Shaping a minibinder for a plant leucine-rich repeat protein

The target was a leucine-rich repeat (LRR) domain containing protein from the plant family Cannabaceae. Its sequence, which may cover just one domain, was: MLHIGGQIPTFTRLTDEPLKHIKYLPNSTYIHLYQAYDGEQQHFEEDGFQTLKELLLGKLDGLKVVKIDRGALQLLEEFEVEDCLLMQEIPSNIEQLPSLKSLQIKDMPREFMAGLQPNTGSNYSKIKHITSVAIQ

The site spanned several strands and the loops and helical surface beside them, with a mix of aromatic, aliphatic and charged side chains. The starting design was a three-helix minibinder of 66 residues: MTEEEAIFLLEQFLYKQGYVLERDRTERGLKKVEETYKEVASVLNEEHRKVLKELFDEFKEEFNSQ

Nothing was measured in the lab, and every structure and outcome here came from computational prediction. Each candidate was made from the best design so far, called the parent sequence, and compared with it. Substitutions always refer to the binder.

The first candidate carried Y15->S, which lowered predicted binding. The tyrosine had rested against the target's H32 and Y34, and with serine the binder could not be placed confidently. Serine was probably too small to replace a ring lying against other rings.

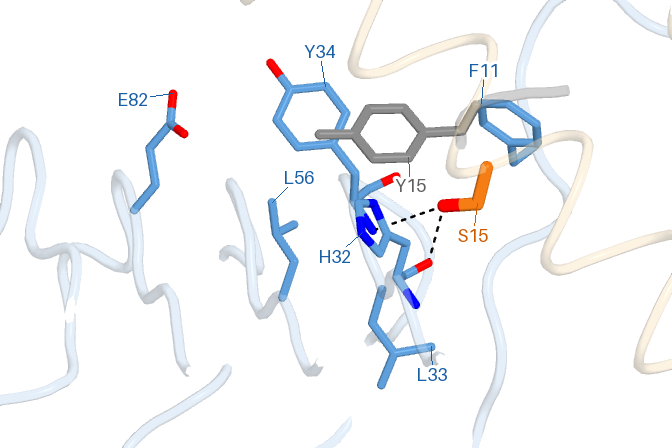
Y15->S near target F11, H32 and Y34, with the old side chain gray, the new one orange and target residues blue. Dashes in these pictures mark polar contacts in a single prediction; the text counts only contacts that most of the models share.

The predicted affinity conferred by E4->G, E11->N and K16->N trailed that of the parent sequence. Binder E4 had touched target T12 and L14, while binder E11 and K16 had hydrogen bonded to the target's T12 and Y30 backbone, respectively. No reliable complex emerged. Glycine and asparagine also tend to weaken helices, so any of the three could have contributed.

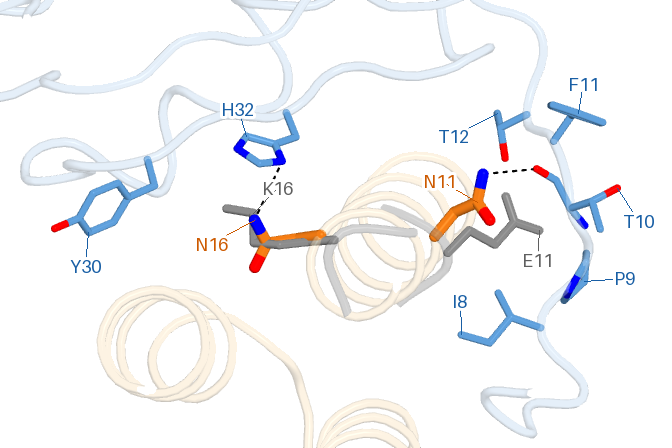
E11->N and K16->N beside target T12, Y30 and H32.

For K32->L, the prediction was that binding went sharply down. The lysine had lain against target Y30 and formed a salt bridge with target E54. Leucine is shorter, branched and uncharged, so it probably lost both the fit and the pairing, and the binder's position became uncertain.

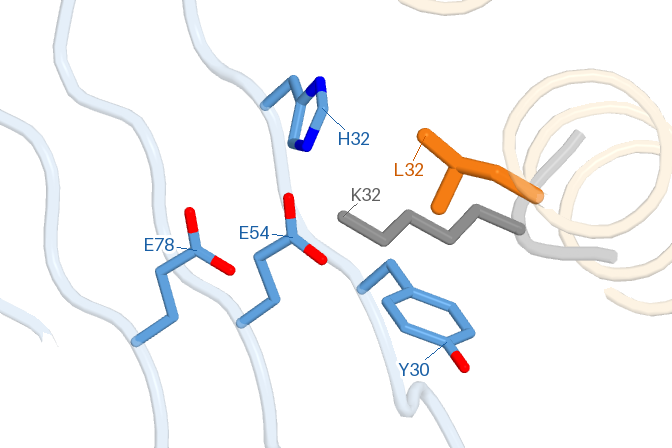
K32->L with target Y30, H32, E54 and E78.

The binder with L9->I, E39->D and V40->I was expected to bind less avidly than the parent sequence. Binder L9 had contacted target I22 and Y24, binder E39 had hydrogen bonded to target S28, and binder V40 had grazed target Y24. Each substitution kept the chemical class but altered length or branching, and together they left no dependable binding arrangement.

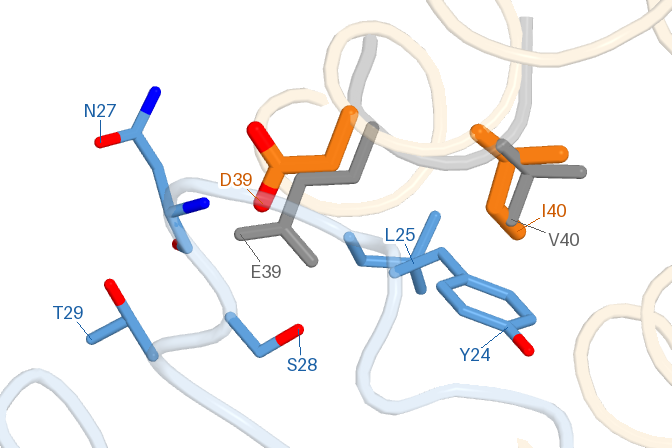
E39->D and V40->I near target Y24, L25 and S28.

Next, K16->M raised predicted binding. The lysine had touched target H32 and hydrogen bonded to the backbone of target Y30. Methionine gave up that bond and packed against both residues, while binder Y15 lost its contact with target H32. A flexible, nonpolar chain plausibly suited these two rings better than a charged one. This candidate became the parent sequence.

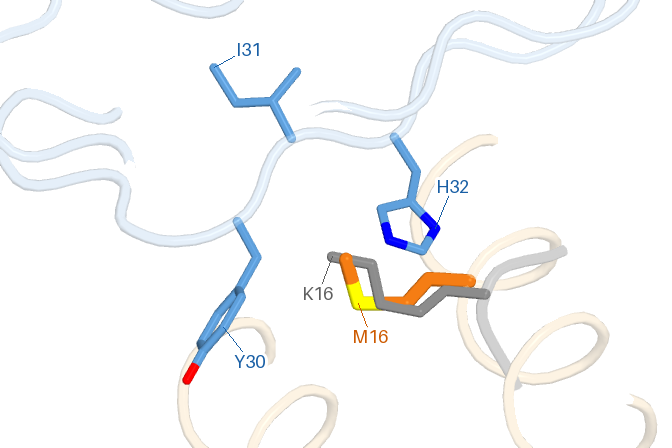
K16->M beside target Y30, I31 and H32.

With M1->V, Q17->W and R23->E, computed affinity fell short of the parent sequence's. Valine kept the contact with target Y24, and both the tryptophan and binder L55 gained contact with target I4. However, the arginine's salt bridges to target E80 and E82 vanished, and the glutamate only brushed target K106. Reversing the charge beside an acidic patch may have outweighed the added packing.

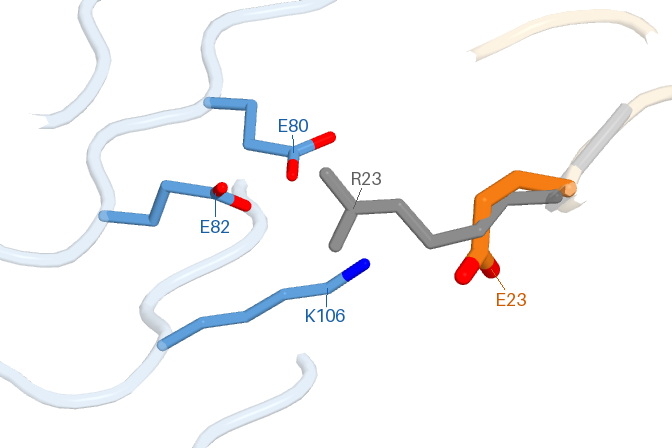
R23->E with target E80, E82 and K106.

The call for Y15->I was that predicted binding went down. In this parent sequence the tyrosine touched target F11 and Y34, but isoleucine reached only the latter, and binder E5 lost its hydrogen bond to target H21. Together with the serine result, this suggested that the position needed the reach of a ring as well as nonpolar character.

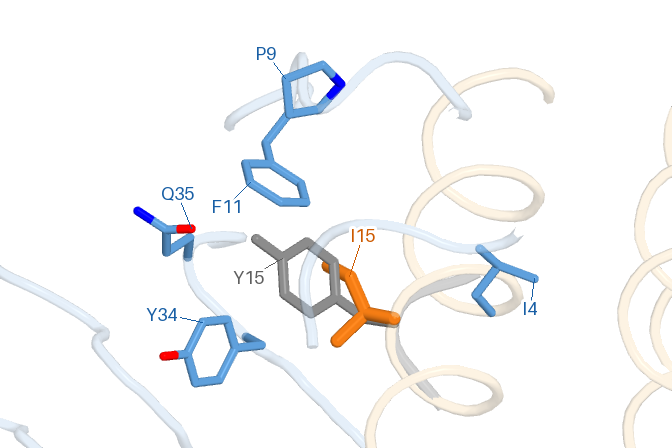
Y15->I near target F11 and Y34.

A binder carrying E5->D, I7->L and L14->A was predicted to hold the target less tightly than the parent sequence. Aspartate kept the hydrogen bond to target H21 but lost the one to target Y24. Position 7 stayed marginal, and alanine touched target I8 in place of I4. Binder F8 and L9 gained some packing, but binder E11 lost its hydrogen bonds to target T12, so the polar losses may have mattered more.

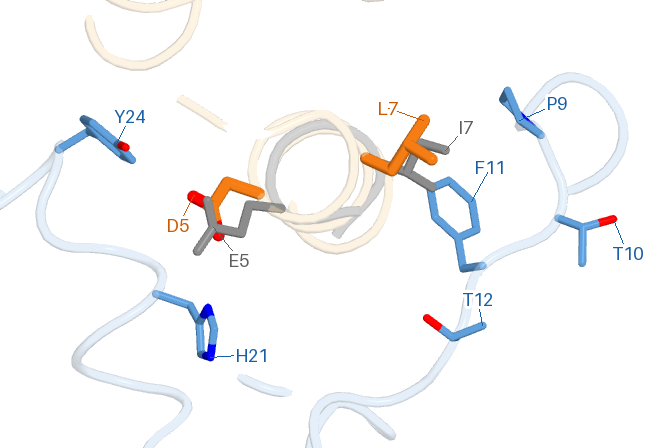
E5->D and I7->L with target T10, T12, H21 and Y24.

Together, E5->W, K32->D and V43->W greatly lowered predicted binding. The original side chains had engaged the target's H21, Y24, L25, Y30 and E54, and no credible placement remained. Two tryptophans may have crowded target Y24, while aspartate put a negative charge where lysine had paired with target E54.

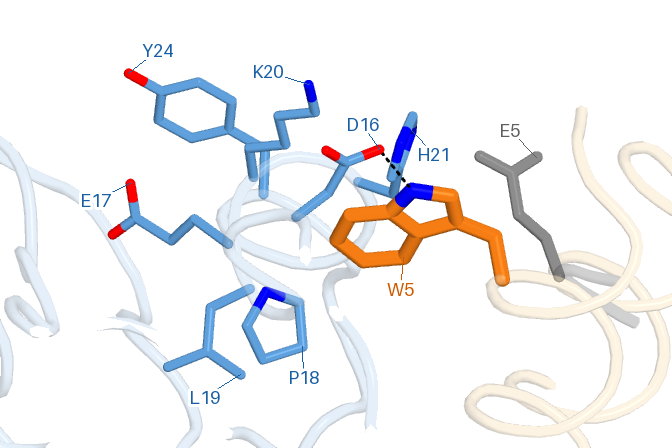
E5->W near target P18, H21 and Y24.

The modelled affinity conferred by E11->Y, R23->W and K32->I lay far below that of the parent sequence. These substitutions removed the side chains that hydrogen bonded to target T12 and paired with target E80, E82 and E54. The complex could no longer be modelled with confidence, perhaps because bulky neutral groups were poor partners for these polar residues.

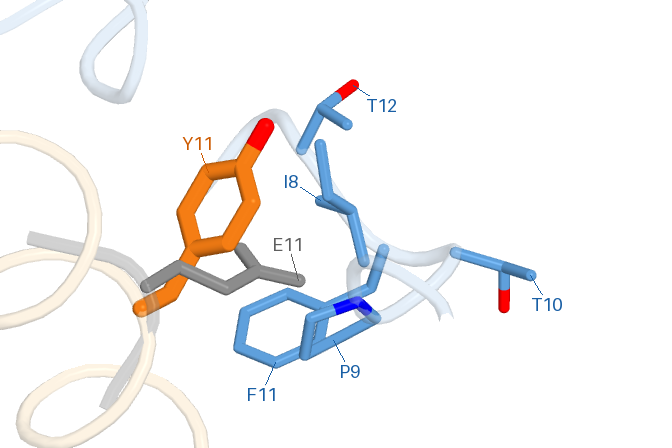
E11->Y beside target T10, F11 and T12.

For Q12->L, computed binding was down. Glutamine had hydrogen bonded to the backbone of target Y34, which a leucine side chain cannot do. The leucine and binder L9 instead settled against target L25, while binder F8 lost target A36 and binder Y19 lost target E80. The glutamine's bond may have helped align the whole helix.

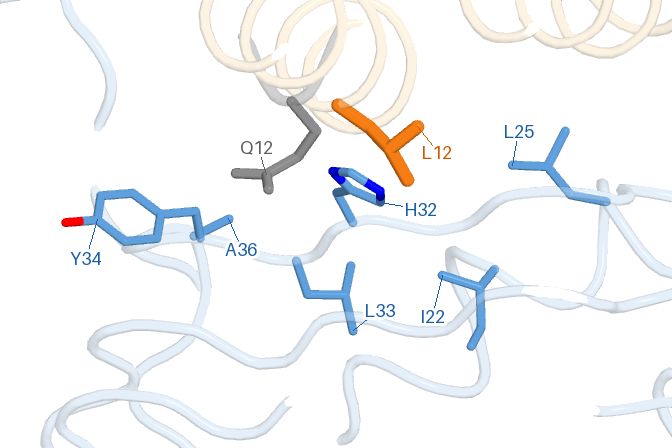
Q12->L with target L25, Y34 and A36.

The binder with I7->T, L14->S and E35->L was expected to bind about as avidly as the parent sequence. Position 7 still only skimmed target T12. Serine let go of target I4, but binder L21 picked it up. The new leucine kept target Y30 and added target T29, to which binder E39 also gained a hydrogen bond. Gains and losses seemed to balance, and the substitutions were not kept.

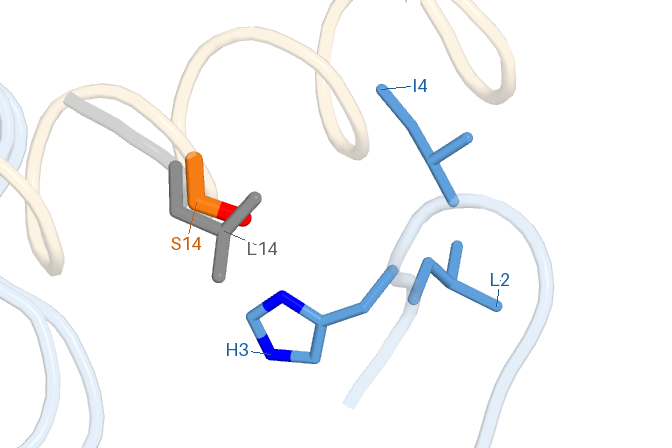
L14->S near target L2, H3 and I4.

In combination, F8->I, Q12->R and R28->H cut predicted binding severely. The phenylalanine had nestled among target T12, L14, P18, H21 and A36, the glutamine had held the target's Y34 backbone, and the original arginine had paired with target E78. With all three replaced there was no trustworthy pose, and their separate costs remained unknown.

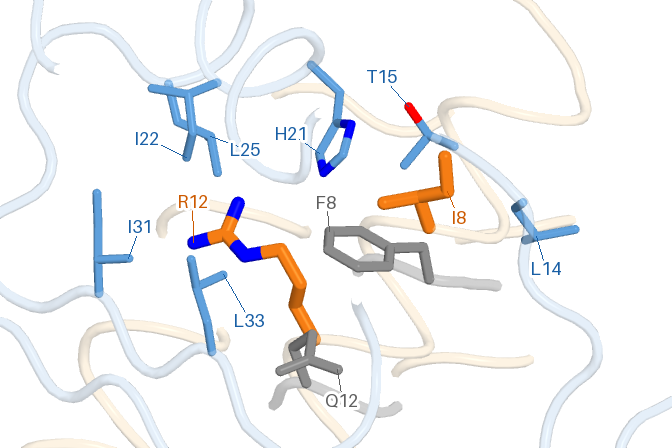
F8->I and Q12->R among target L14, H21, I22 and L33.

The predicted affinity conferred by E4->H, I7->E and G18->L exceeded that of the parent sequence. The contacts did not explain why. Histidine kept target T12 but lost target L14, position 7 remained peripheral, and position 18 had no lasting contact before or after. Replacing a mid-helix glycine with leucine may have steadied the binder, though that was not tested alone. All three substitutions were carried forward.

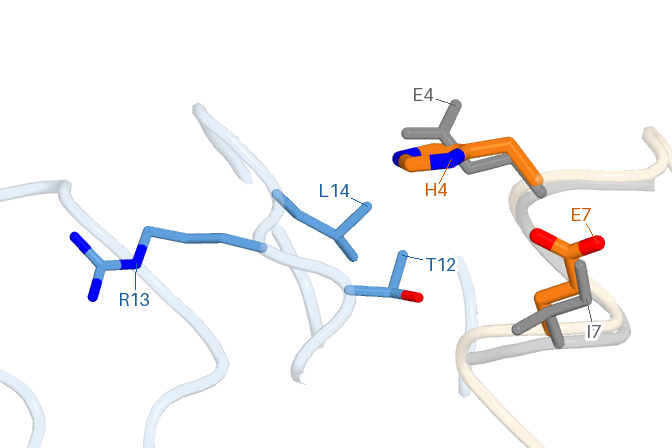
E4->H and I7->E beside target T12, R13 and L14.

The call for E5->Y was a drop in predicted binding. Tyrosine still lay against target H21 and Y24 and added target L14, but it lacked the glutamate's hydrogen bonds to the first two. Binder V43 also lost target L25, while binder F8 gained target T12. As with aspartate earlier, the result suggested that glutamate's full set of bonds was useful here.

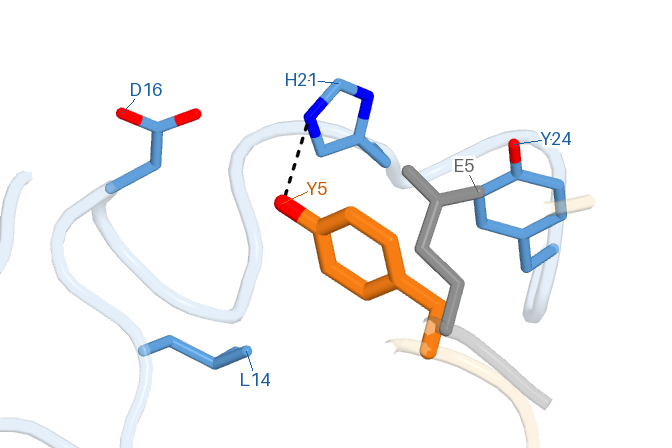
E5->Y with target L14, H21 and Y24.

With H4->E, M16->F and Y19->K, the binder was expected to bind less avidly than the parent sequence. Glutamate regained target L14, and phenylalanine touched the same rings as methionine. Lysine traded the tyrosine's packing against target H32, L56 and E80, and its hydrogen bond to that glutamate, for a salt bridge with target E82. That may have been a poor exchange, although binder M1, E39 and V43 lost contacts too.

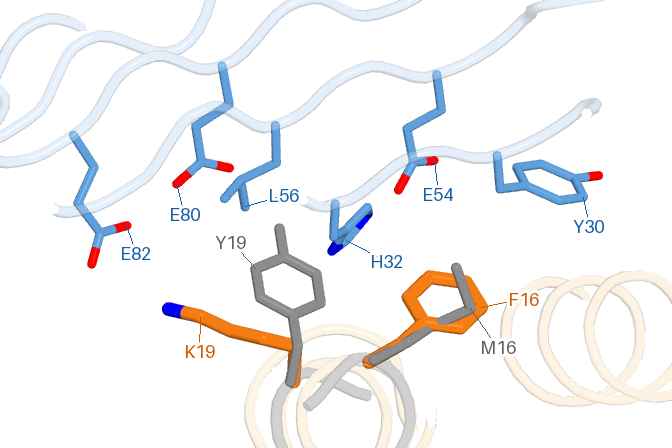
Y19->K and M16->F near target Y30, H32, L56, E80 and E82.

The combination of M16->F, L18->G and R28->K lowered modelled binding. Phenylalanine again met target Y30 and H32, and glycine returned to a position with no steady contact. Lysine did not maintain the arginine's salt bridges to target E54 and E78, and binder Y19 lost its hold on target E80. A weaker grip on the acidic patch, a more flexible helix or the bulkier ring could each have contributed.

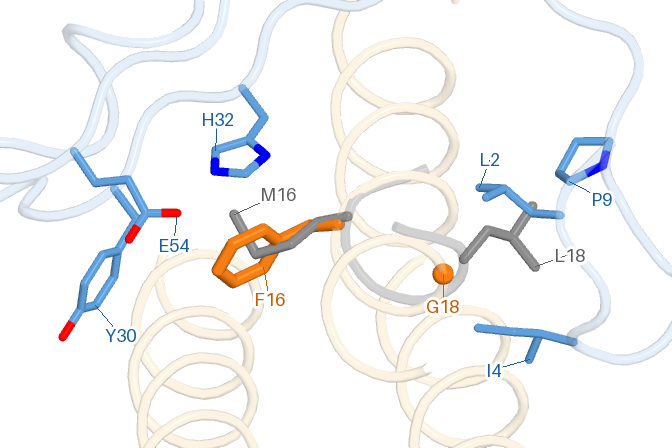
M16->F and L18->G with target I4, Y30 and H32.

The computed affinity with F8->E, V43->Y and E58->M trailed the parent sequence's by a wide margin. Binder F8 had sat among target L14, P18, H21 and A36, binder V43 against target Y24 and L25, and binder E58 against target I4. No convincing complex was predicted. Placing a charge in the phenylalanine's largely nonpolar pocket was a likely cause, though it was not isolated.

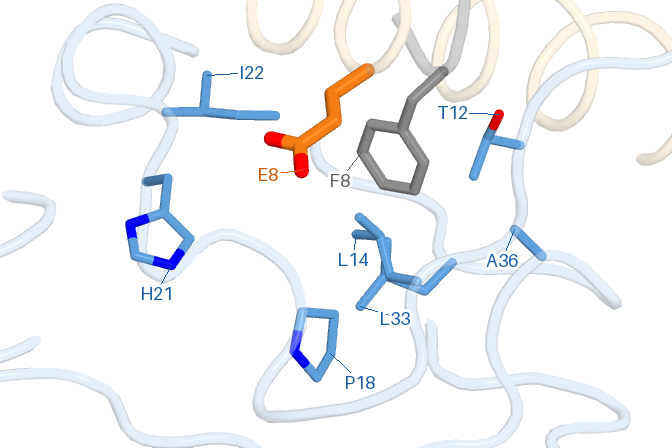
F8->E among target L14, P18, H21 and A36.

For K32->R, predicted binding was far down. Arginine kept the packing with target Y30 and the salt bridge with target E54, but it leaned against target H32 where lysine had made a hydrogen bond. Binder E39 shifted its hydrogen bond from the backbone of target S28 to that of T29, and binder E35 gained one to target Y30. These modest changes did not account for so large a loss, but positive charge alone was apparently insufficient.

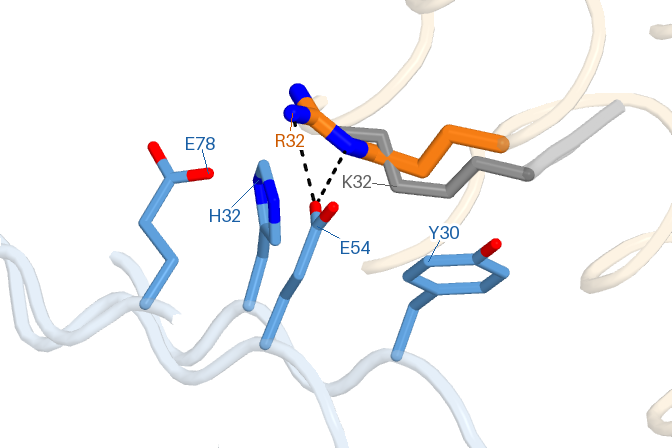
K32->R beside target Y30, H32, E54 and E78.

The best design overall combined K16->M with E4->H, I7->E and G18->L. It was predicted to bind far better than the starting design, with moderate confidence in the modelled interface. Its sequence was: MTEHEAEFLLEQFLYMQLYVLERDRTERGLKKVEETYKEVASVLNEEHRKVLKELFDEFKEEFNSQ

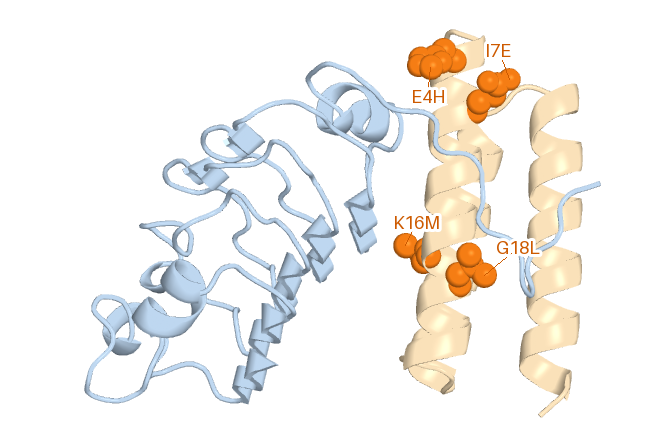
The final complex, with the target pale blue, the binder pale orange and the side chains changed by E4->H, I7->E, K16->M and G18->L as orange spheres.

The predictions favored a first helix that combined close packing with well-placed hydrogen bonds. Binder F8 filled the pocket around target L14 and P18, binder Y15 laid a ring against target Y34, and binder Y19 spanned target H32, L56 and E80. Flexible, nonpolar methionine suited binder position 16, beside target Y30 and H32. Among these sat the binder's polar E5, E11 and Q12, bonding respectively to the target's H21 and Y24, its T12 and its Y34 backbone. Single substitutions supported the choices at binder positions 5, 12, 15 and 16, while the others rested on contacts and combined changes.

The target's acidic patch of E54, E78, E80 and E82 favored positive partners, supplied by the binder's R23, R28 and K32. Lysine appeared specifically preferred at position 32, where leucine and arginine each caused a large predicted loss. Peripheral binder position 7 seemed more tolerant, and a helix-forming residue at position 18 may have helped. Overall, the predictions argued against shrinking the interface aromatics, placing negative charge in the nonpolar pocket or beside the acidic patch, and giving up hydrogen bonds at binder positions 5 and 12 for extra packing.